Design review of a nanobody against phage gp6-like head-tail connector protein

The target is phage gp6-like head-tail connector protein: MAVLTLEETKQYLRVDSSDEDGFISGLIETGERLCADVARMELSELEAHLPMVRIAVLYAAAYLYEHREQADHGELVQTLRSLLFGIRKEVF

The starting nanobody, numbered sequentially along its chain, is: QVQLQESGGGLVQPGGSLRLSCAASGFTVGNAIMSWVRQAPGEGREWVSSIEEDTDTTYYADSVKGRFTIARDNVKNTLYLLMDSLKSDDTAVYYCARISFRRGVGGKIYWGQGTQVTVSS

This is the structural model for those sequences.
Amino acid sequence: MAVLTLEETKQYLRVDSSDEDGFISGLIETGERLCADVARMELSELEAHLPMVRIAVLYAAAYLYEHREQADHGELVQTLRSLLFGIRKEVF
Amino acid sequence: QVQLQESGGGLVQPGGSLRLSCAASGFTVGNAIMSWVRQAPGEGREWVSSIEEDTDTTYYADSVKGRFTIARDNVKNTLYLLMDSLKSDDTAVYYCARISFRRGVGGKIYWGQGTQVTVSS
Repeated sequence: MAVLTLEETKQYLRVDSSDEDGFISGLIETGERLCADVARMELSELEAHLPMVRIAVLYAAAYLYEHREQADHGELVQTLRSLLFGIRKEVF
Repeated sequence: QVQLQESGGGLVQPGGSLRLSCAASGFTVGNAIMSWVRQAPGEGREWVSSIEEDTDTTYYADSVKGRFTIARDNVKNTLYLLMDSLKSDDTAVYYCARISFRRGVGGKIYWGQGTQVTVSS
């Protein structure tokens, strides 16, 4: 299941045009995958932690929206580890 | 300019309580997602709690749920973390953080300097 909707994400980004809907939807999916990987969970398992994961996915989508041309997103991964460490700690 | 200043840390015995404060300037705490993040010696940073800007909805890491409470006071422009039933595992430097999602700023976290909490007998 999706952690965020396109409309919800656009509201947080302050984007009101539909010109980038496909791009932003792709960023949400990328963010969800990154968060699932960092938390060592399947996407379906993120739903149990949805409030915490929403913040992390929003962060990832916003980061990638502004840094779309950069190849190295190490800072993004480090930040996601911090945000998701609490839910990951018990599993590992 | 965004500034965050934590206080209220200290030495406490297991089972004790502390209240951490984070005084903010350069923005209104009610208009931002605010978080507490902690870092134990030799560990990575661990998210503890967040409060949303629009709904005042609160979120907690499983390790602190039921023991910690995040709150904010918009009049004093201050974020709080009320910590009860403290355990040795809670020993860490606690950081206040503002998380930005806006276009133009992007994904960015503004950090305070941290306040030390030590739970020890």

All structures and changes in binding described here are computational predictions, unconfirmed by measurement.

The mutant Y59W+R102D+R103E+G104R is predicted to bind worse than the starting nanobody, which serves as the working design. Before the change, binder Y59 in CDR2 rests on target P51. In CDR3, R102 sits near the like-charged target R14, while the backbones of R103 and G104 hydrogen bond to target L13 and E66. The new charges look complementary to R14 and E66, but the mutant cannot be placed reliably, and no single substitution can be blamed.

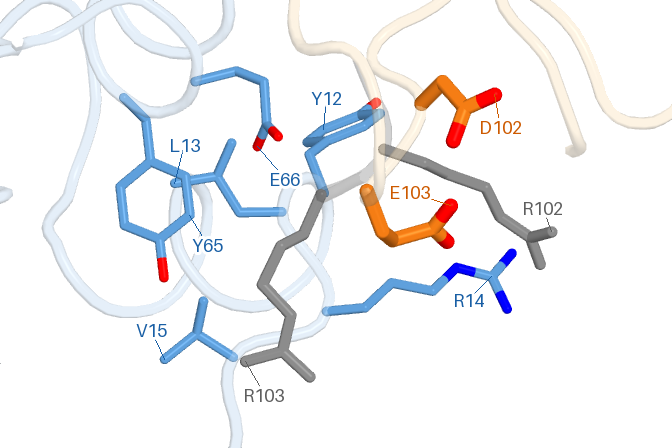
R103E and R102D near target Y12, L13, R14, V15, Y65 and E66, with old side chains gray, new ones orange and target residues blue. In every panel, a dashed line is a polar contact in that particular model; a bond that most other predictions lack is treated as absent in the text.

Y59N+K108G is expected to reduce affinity. It removes the binder ring that lies against target P51 and a CDR3 lysine that only grazes target Y59. Less nonpolar contact or a floppier loop could be responsible, though the modelled complex is too uncertain to tell.

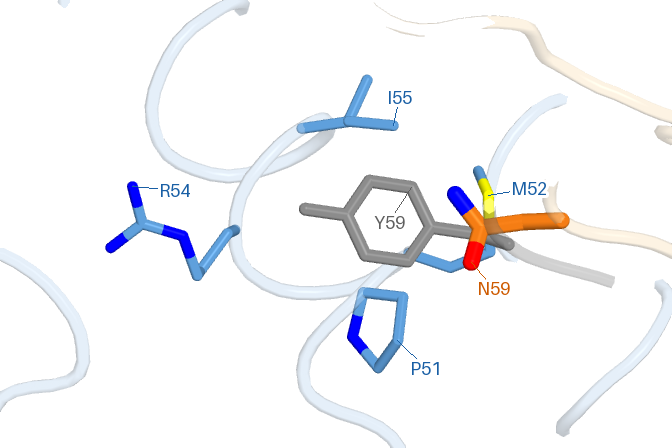
Binder Y59N beside target P51, M52, R54 and I55.

With R103Y alone, predicted affinity decreases. The arginine pairs its backbone with that of target L13 and leans on target Y65, whereas the tyrosine mutant has no dependable placement. Tyrosine could in principle make the same backbone bond, so the side chain itself appears to matter.

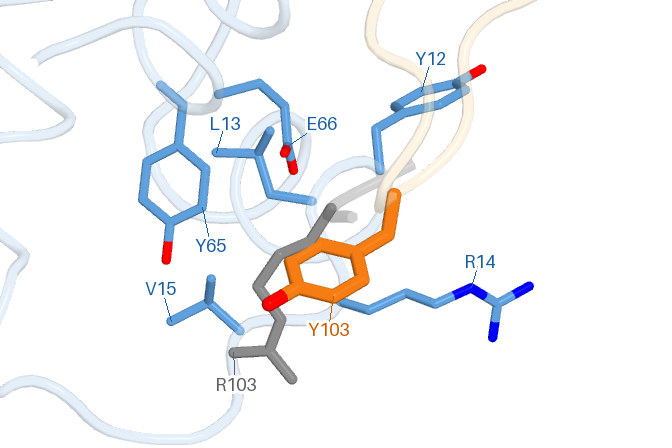
R103Y with target Y12, L13, R14, V15, Y65 and E66.

E53W+D54I+R103I+G107F is predicted to destabilize the complex. In the working design, E53 brushes target Y12 and R14, D54 has no lasting partner, and the G107 backbone hydrogen bonds to target Y59. These positions and R103 all become hydrophobic, with no clear binding geometry. Losing the arginine or crowding the glycine's site are both plausible costs.

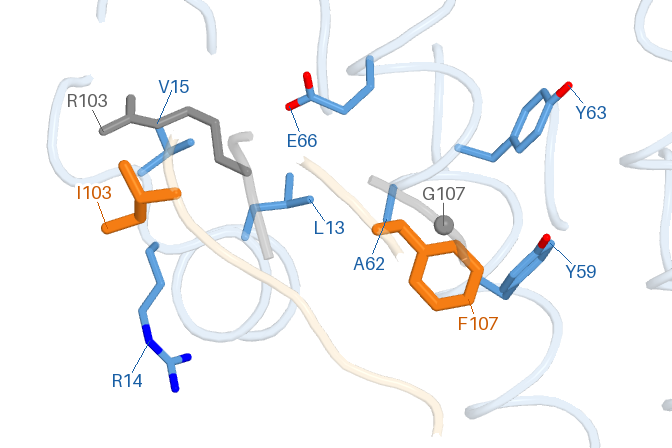
R103I and G107F overlaid on the working design's pose, with target L13, R14, V15, Y59, A62, Y63 and E66.

The combination E52K+G106I+G107Y+I109M is expected to hurt binding. Binder E52 forms a salt bridge with target R54, which lysine would likely turn into repulsion. In CDR3, two glycines near target Y59, A62 and E66 become bulky, and the isoleucine touching target Y59 and T79 is replaced. The new contacts are unresolved, so these effects cannot be separated.

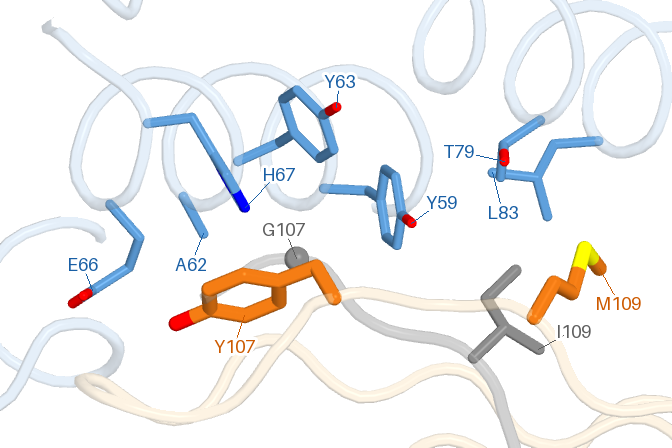
G107Y and I109M among target Y59, A62, Y63, E66, H67, T79 and L83.

For R103D+K108W, predicted affinity decreases. A short acid replaces the long arginine beside target L13 and Y65, and a large ring replaces a lysine with little contact. No trustworthy arrangement emerges, but aspartate may be a poor neighbor for target E66.

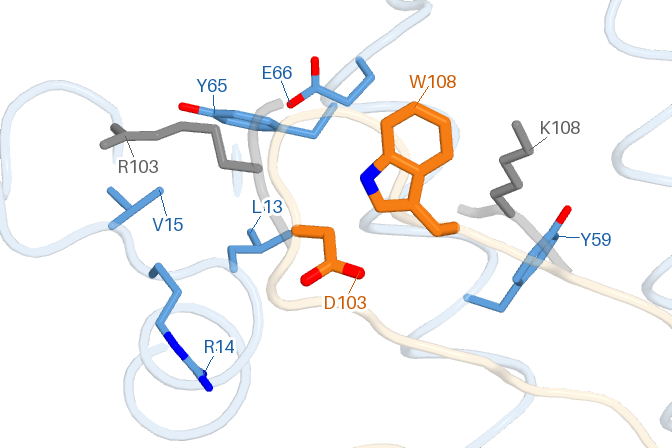
R103D and K108W superimposed on the working design's pose, with target L13, R14, V15, Y59, Y65 and E66.

N31D+R103Y is predicted to bind worse. Binder N31 in CDR1 has no steady contact, and making it acidic does not rescue the tyrosine at 103. The binding mode is again uncertain, and the starting nanobody remains the working design.

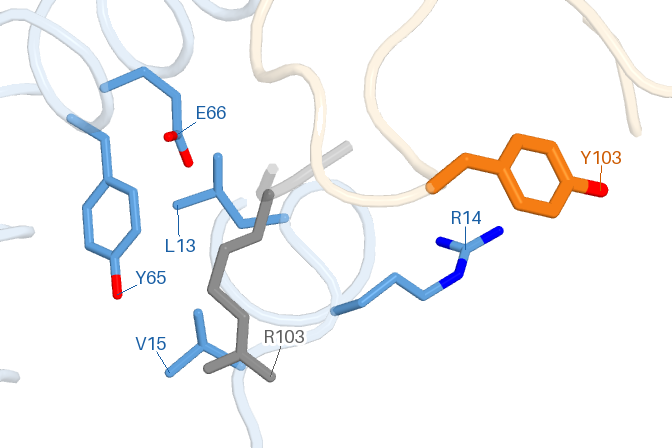
R103Y laid onto the working design's pose, beside target L13, R14, V15, Y65 and E66.

G107P is predicted to stabilize the complex greatly, and it is carried forward. Proline keeps the backbone hydrogen bond to target Y59 and adds ring contacts with target Y59, A62 and Y63. It probably fills a small nonpolar space on this helix while stiffening CDR3.

The effects reach beyond the substituted residue. Binder N31 now bonds to the backbone of target Q11 and touches Y12, binder I33 meets target I55, and binder R102 is no longer close to target R14. Binder E46 and F101 lose their contacts with target F85 and Y59, respectively.

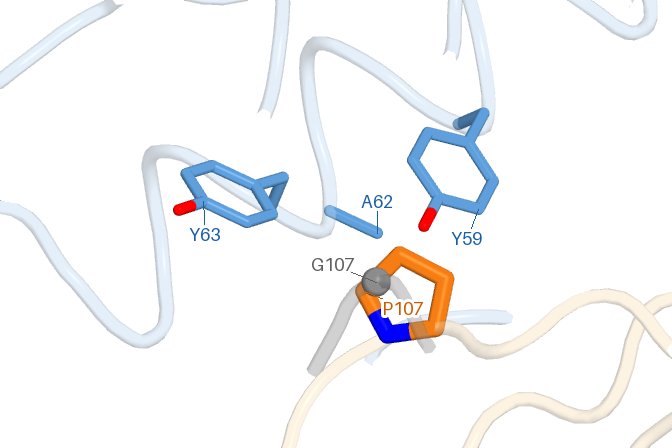
G107P with target Y59, A62 and Y63.

E52D+D54L+T58I+R102Y is expected to enhance affinity, and all four substitutions enter the working design. The shorter D52 retains the hydrogen bond to target Y12 and the salt bridge to R54, and also nestles against Y12. L54 reaches target Q11 and Y12, where aspartate had no stable contact. Position 58 still has no regular partner, and position 102 still only skims target E66. Elsewhere, binder W47 and Y59 gain contact with target L83 and M52, while hydrogen bonds from binder Y59 and R103 to target R54 and R14 disappear. Closer CDR2 packing around target Y12 is a reasonable explanation, although no substitution is tested alone.

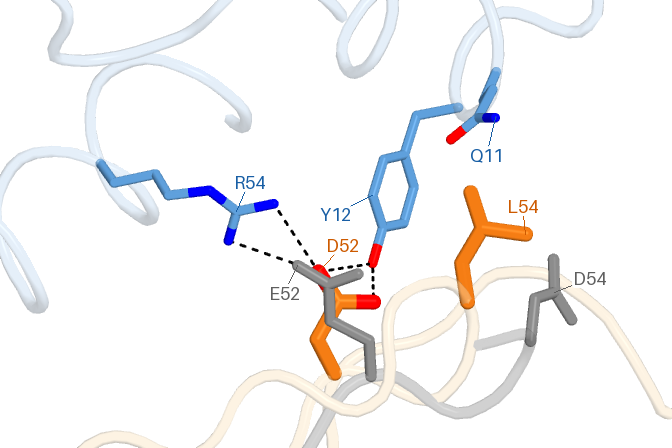
E52D and D54L with target Q11, Y12 and R54.

With S50I+P107M, predicted affinity decreases sharply. The proline seated against target Y59, A62 and Y63 gives way to a long, flexible chain, and a serine at the edge of target I55 becomes bulkier. The mutant has no convincing docked position. Loss of proline is the natural suspect given its earlier effect, but crowding at 50 may contribute.

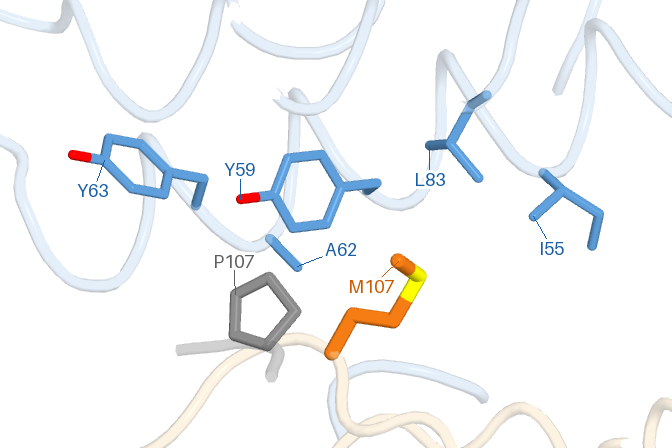
P107M amid target I55, Y59, A62, Y63 and L83.

I33V+E53H is predicted to bind better and becomes the working design. Valine preserves the CDR1 contact with target I55, and histidine lies against target Y12, which glutamate hardly reached. Binder Y102 gains a hydrogen bond to target R14, and binder E46 and F101 recover their contacts with target F85 and Y59. In exchange, binder N31 leaves target Y12, and binder V105 and P107 lose backbone bonds to target H67 and Y59. A ring beside Y12 may account for the gain, but the two substitutions are only seen together.

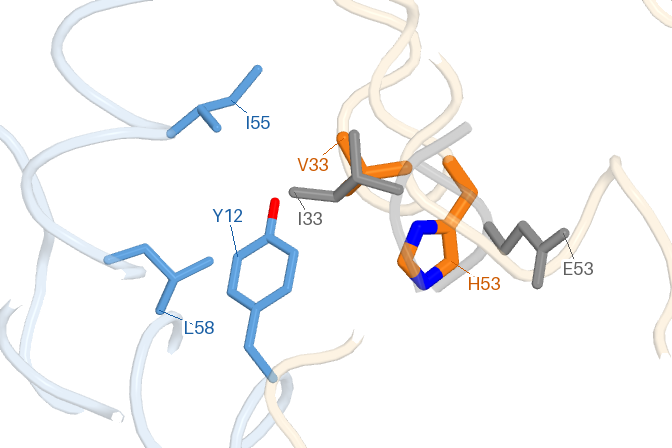
I33V and E53H with target Y12, I55 and L58.

D52I+T57I+Y59K+Y102F is expected to hurt binding severely. It strips out the groups through which binder D52 and Y102 hydrogen bond to target Y12 and R14. It also alters T57, which touches target P51, and puts a charge where binder Y59 covers the nonpolar target P51 and M52. Any of these could be costly, and the model offers no reliable view of the new contacts.

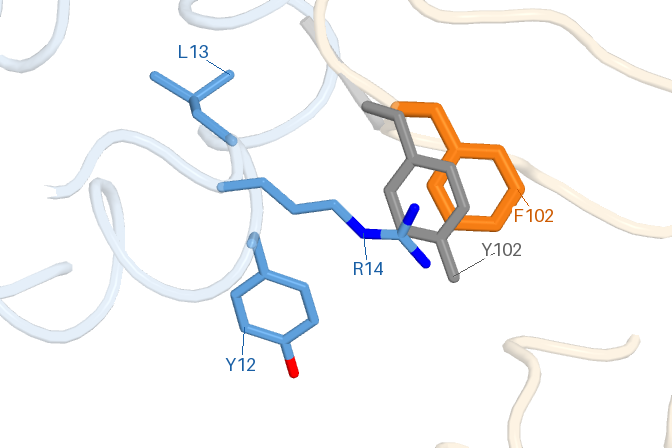
Y102F next to target Y12, L13 and R14.

G104H leaves predicted affinity about the same and is not adopted. The hydrogen bond to target E66 comes from the binder backbone and survives, while the histidine side chain adds no evident contact.

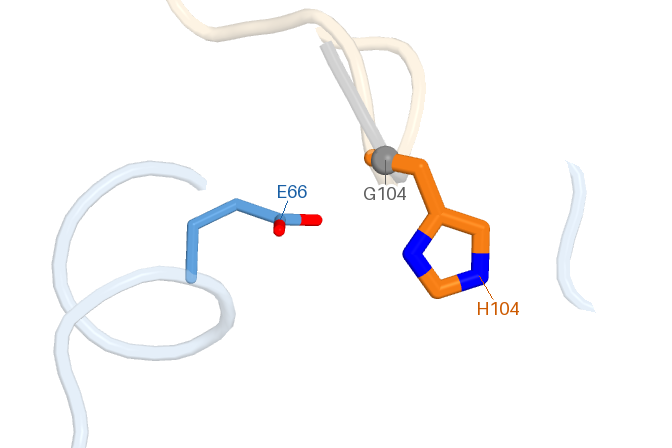
G104H beside target E66.

G104A is expected to reduce affinity. The bond to target E66 fades to a glancing contact, Y102 loses its hydrogen bond to target R14, and R103 loses its backbone pairing with target L13. Since the larger histidine is tolerated, size alone cannot explain this. The outcome seems to follow whether the loop keeps its hydrogen bonds, though why alanine disturbs them is unclear.

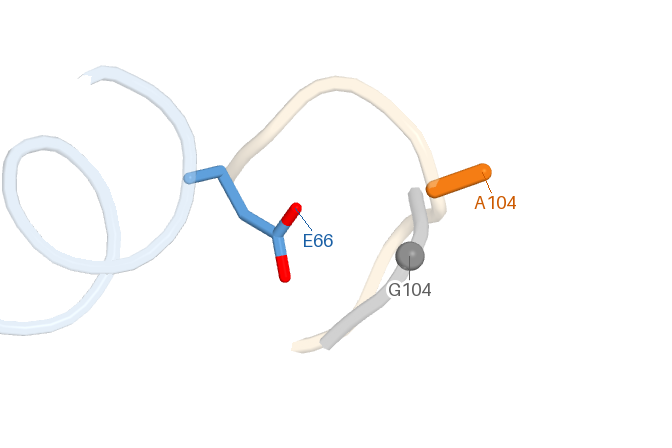
G104A beside target E66.

T57D+Y102E is predicted to bind about as well as the working design, which stays unchanged. E102 remains against target R14 and trades the tyrosine's hydrogen bond for a salt bridge. D57 gives up the threonine's contact with target P51 and only just reaches R54. A gain and a loss may cancel, or both substitutions may be nearly neutral.

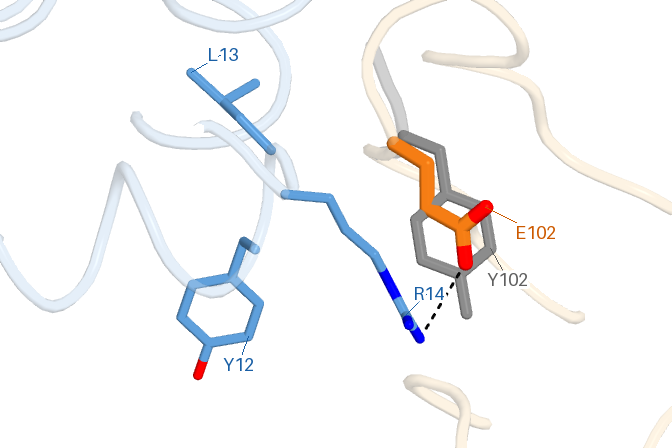
Y102E next to target Y12, L13 and R14.

D52N+L54N is predicted to destabilize the complex substantially. N52 still touches target Y12 but no longer hydrogen bonds to it, and N54 keeps little of the leucine's contact with target Q11 and Y12. The nanobody shifts, separating its H53, F101 and E46 from target Y12, Y59 and F85, despite new contacts from binder V33 and V105. Both substitutions roughly conserve size, which suggests that this site depends on the acid, the hydrophobic side chain or both.

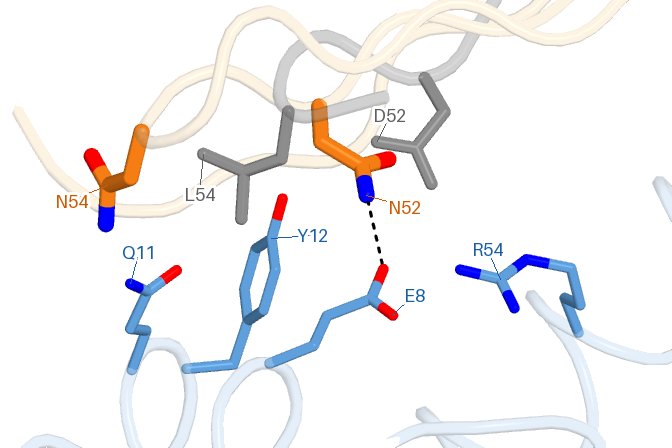
D52N and L54N with target E8, Q11, Y12 and R54.

D52F+L54I+G106Y+P107V is predicted to bind much worse. It removes the aspartate's bond to target Y12, reshapes the neighboring leucine, adds a ring near target E66 and replaces the proline lying on target Y59, A62 and Y63. No credible complex results. Added hydrophobicity apparently does not make up for the specific fit that is lost.

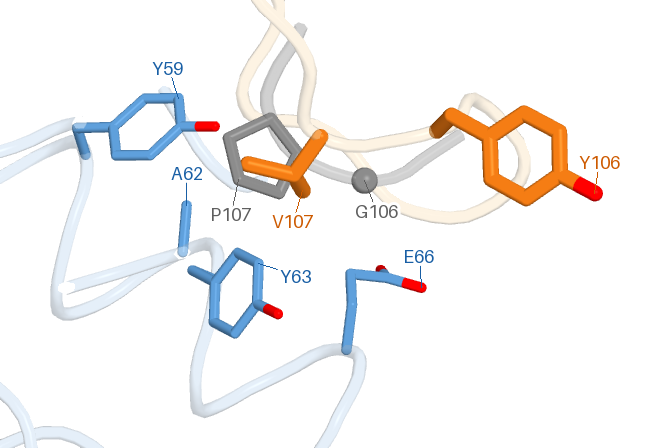
P107V and G106Y with target Y59, A62, Y63 and E66.

The best design overall carries I33V+E52D+E53H+D54L+T58I+R102Y+G107P and is predicted to bind far better than the start, with moderate confidence in its modelled interface. Its sequence is: QVQLQESGGGLVQPGGSLRLSCAASGFTVGNAVMSWVRQAPGEGREWVSSIDHLTDTIYYADSVKGRFTIARDNVKNTLYLLMDSLKSDDTAVYYCARISFYRGVGPKIYWGQGTQVTVSS

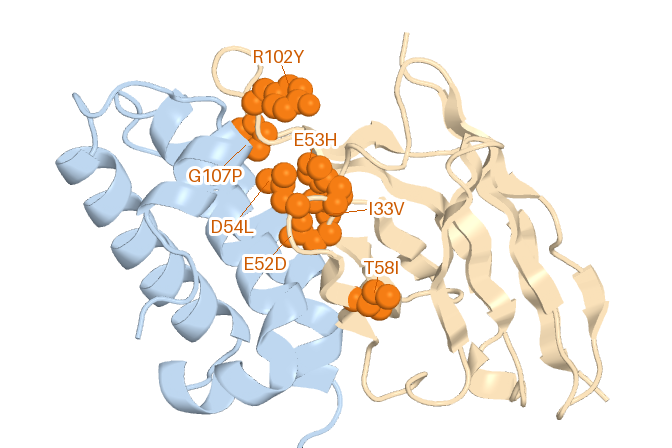
The whole final complex, with the target pale blue, the binder pale orange and side chains that differ from the start as orange spheres.

The predictions favor a binder that fits nonpolar side chains closely against the target helix bearing L58, Y59, A62 and Y63. Proline at binder position 107 is the only gain traced to a single substitution, and binder I99, F101 and I109 share that surface. Around target Y12, they favor aspartate at 52 for its hydrogen bond, histidine at 53 and leucine at 54, although each arrived alongside other changes. The earlier salt bridge from position 52 to target R54 is absent from the final model.

Along target L13, R14 and E66, the favored CDR3 keeps the backbone bonds of R103 and G104 and offers R14 a polar partner at 102. Tyrosine serves there, and glutamate appears tolerated. Binder V33, T57 and Y59 cover target I55, P51 and M52, while framework W47 and E46 extend the interface to target S82, L83 and F85.

The predictions argue against alanine at 104 and tyrosine at 103, and every other mutant that replaces R103 also fares worse. With less certainty, because the evidence comes from combined substitutions, they discourage removing the acid at 52, putting a polar residue at 54, replacing binder Y59, or placing bulky side chains at 106 and 107.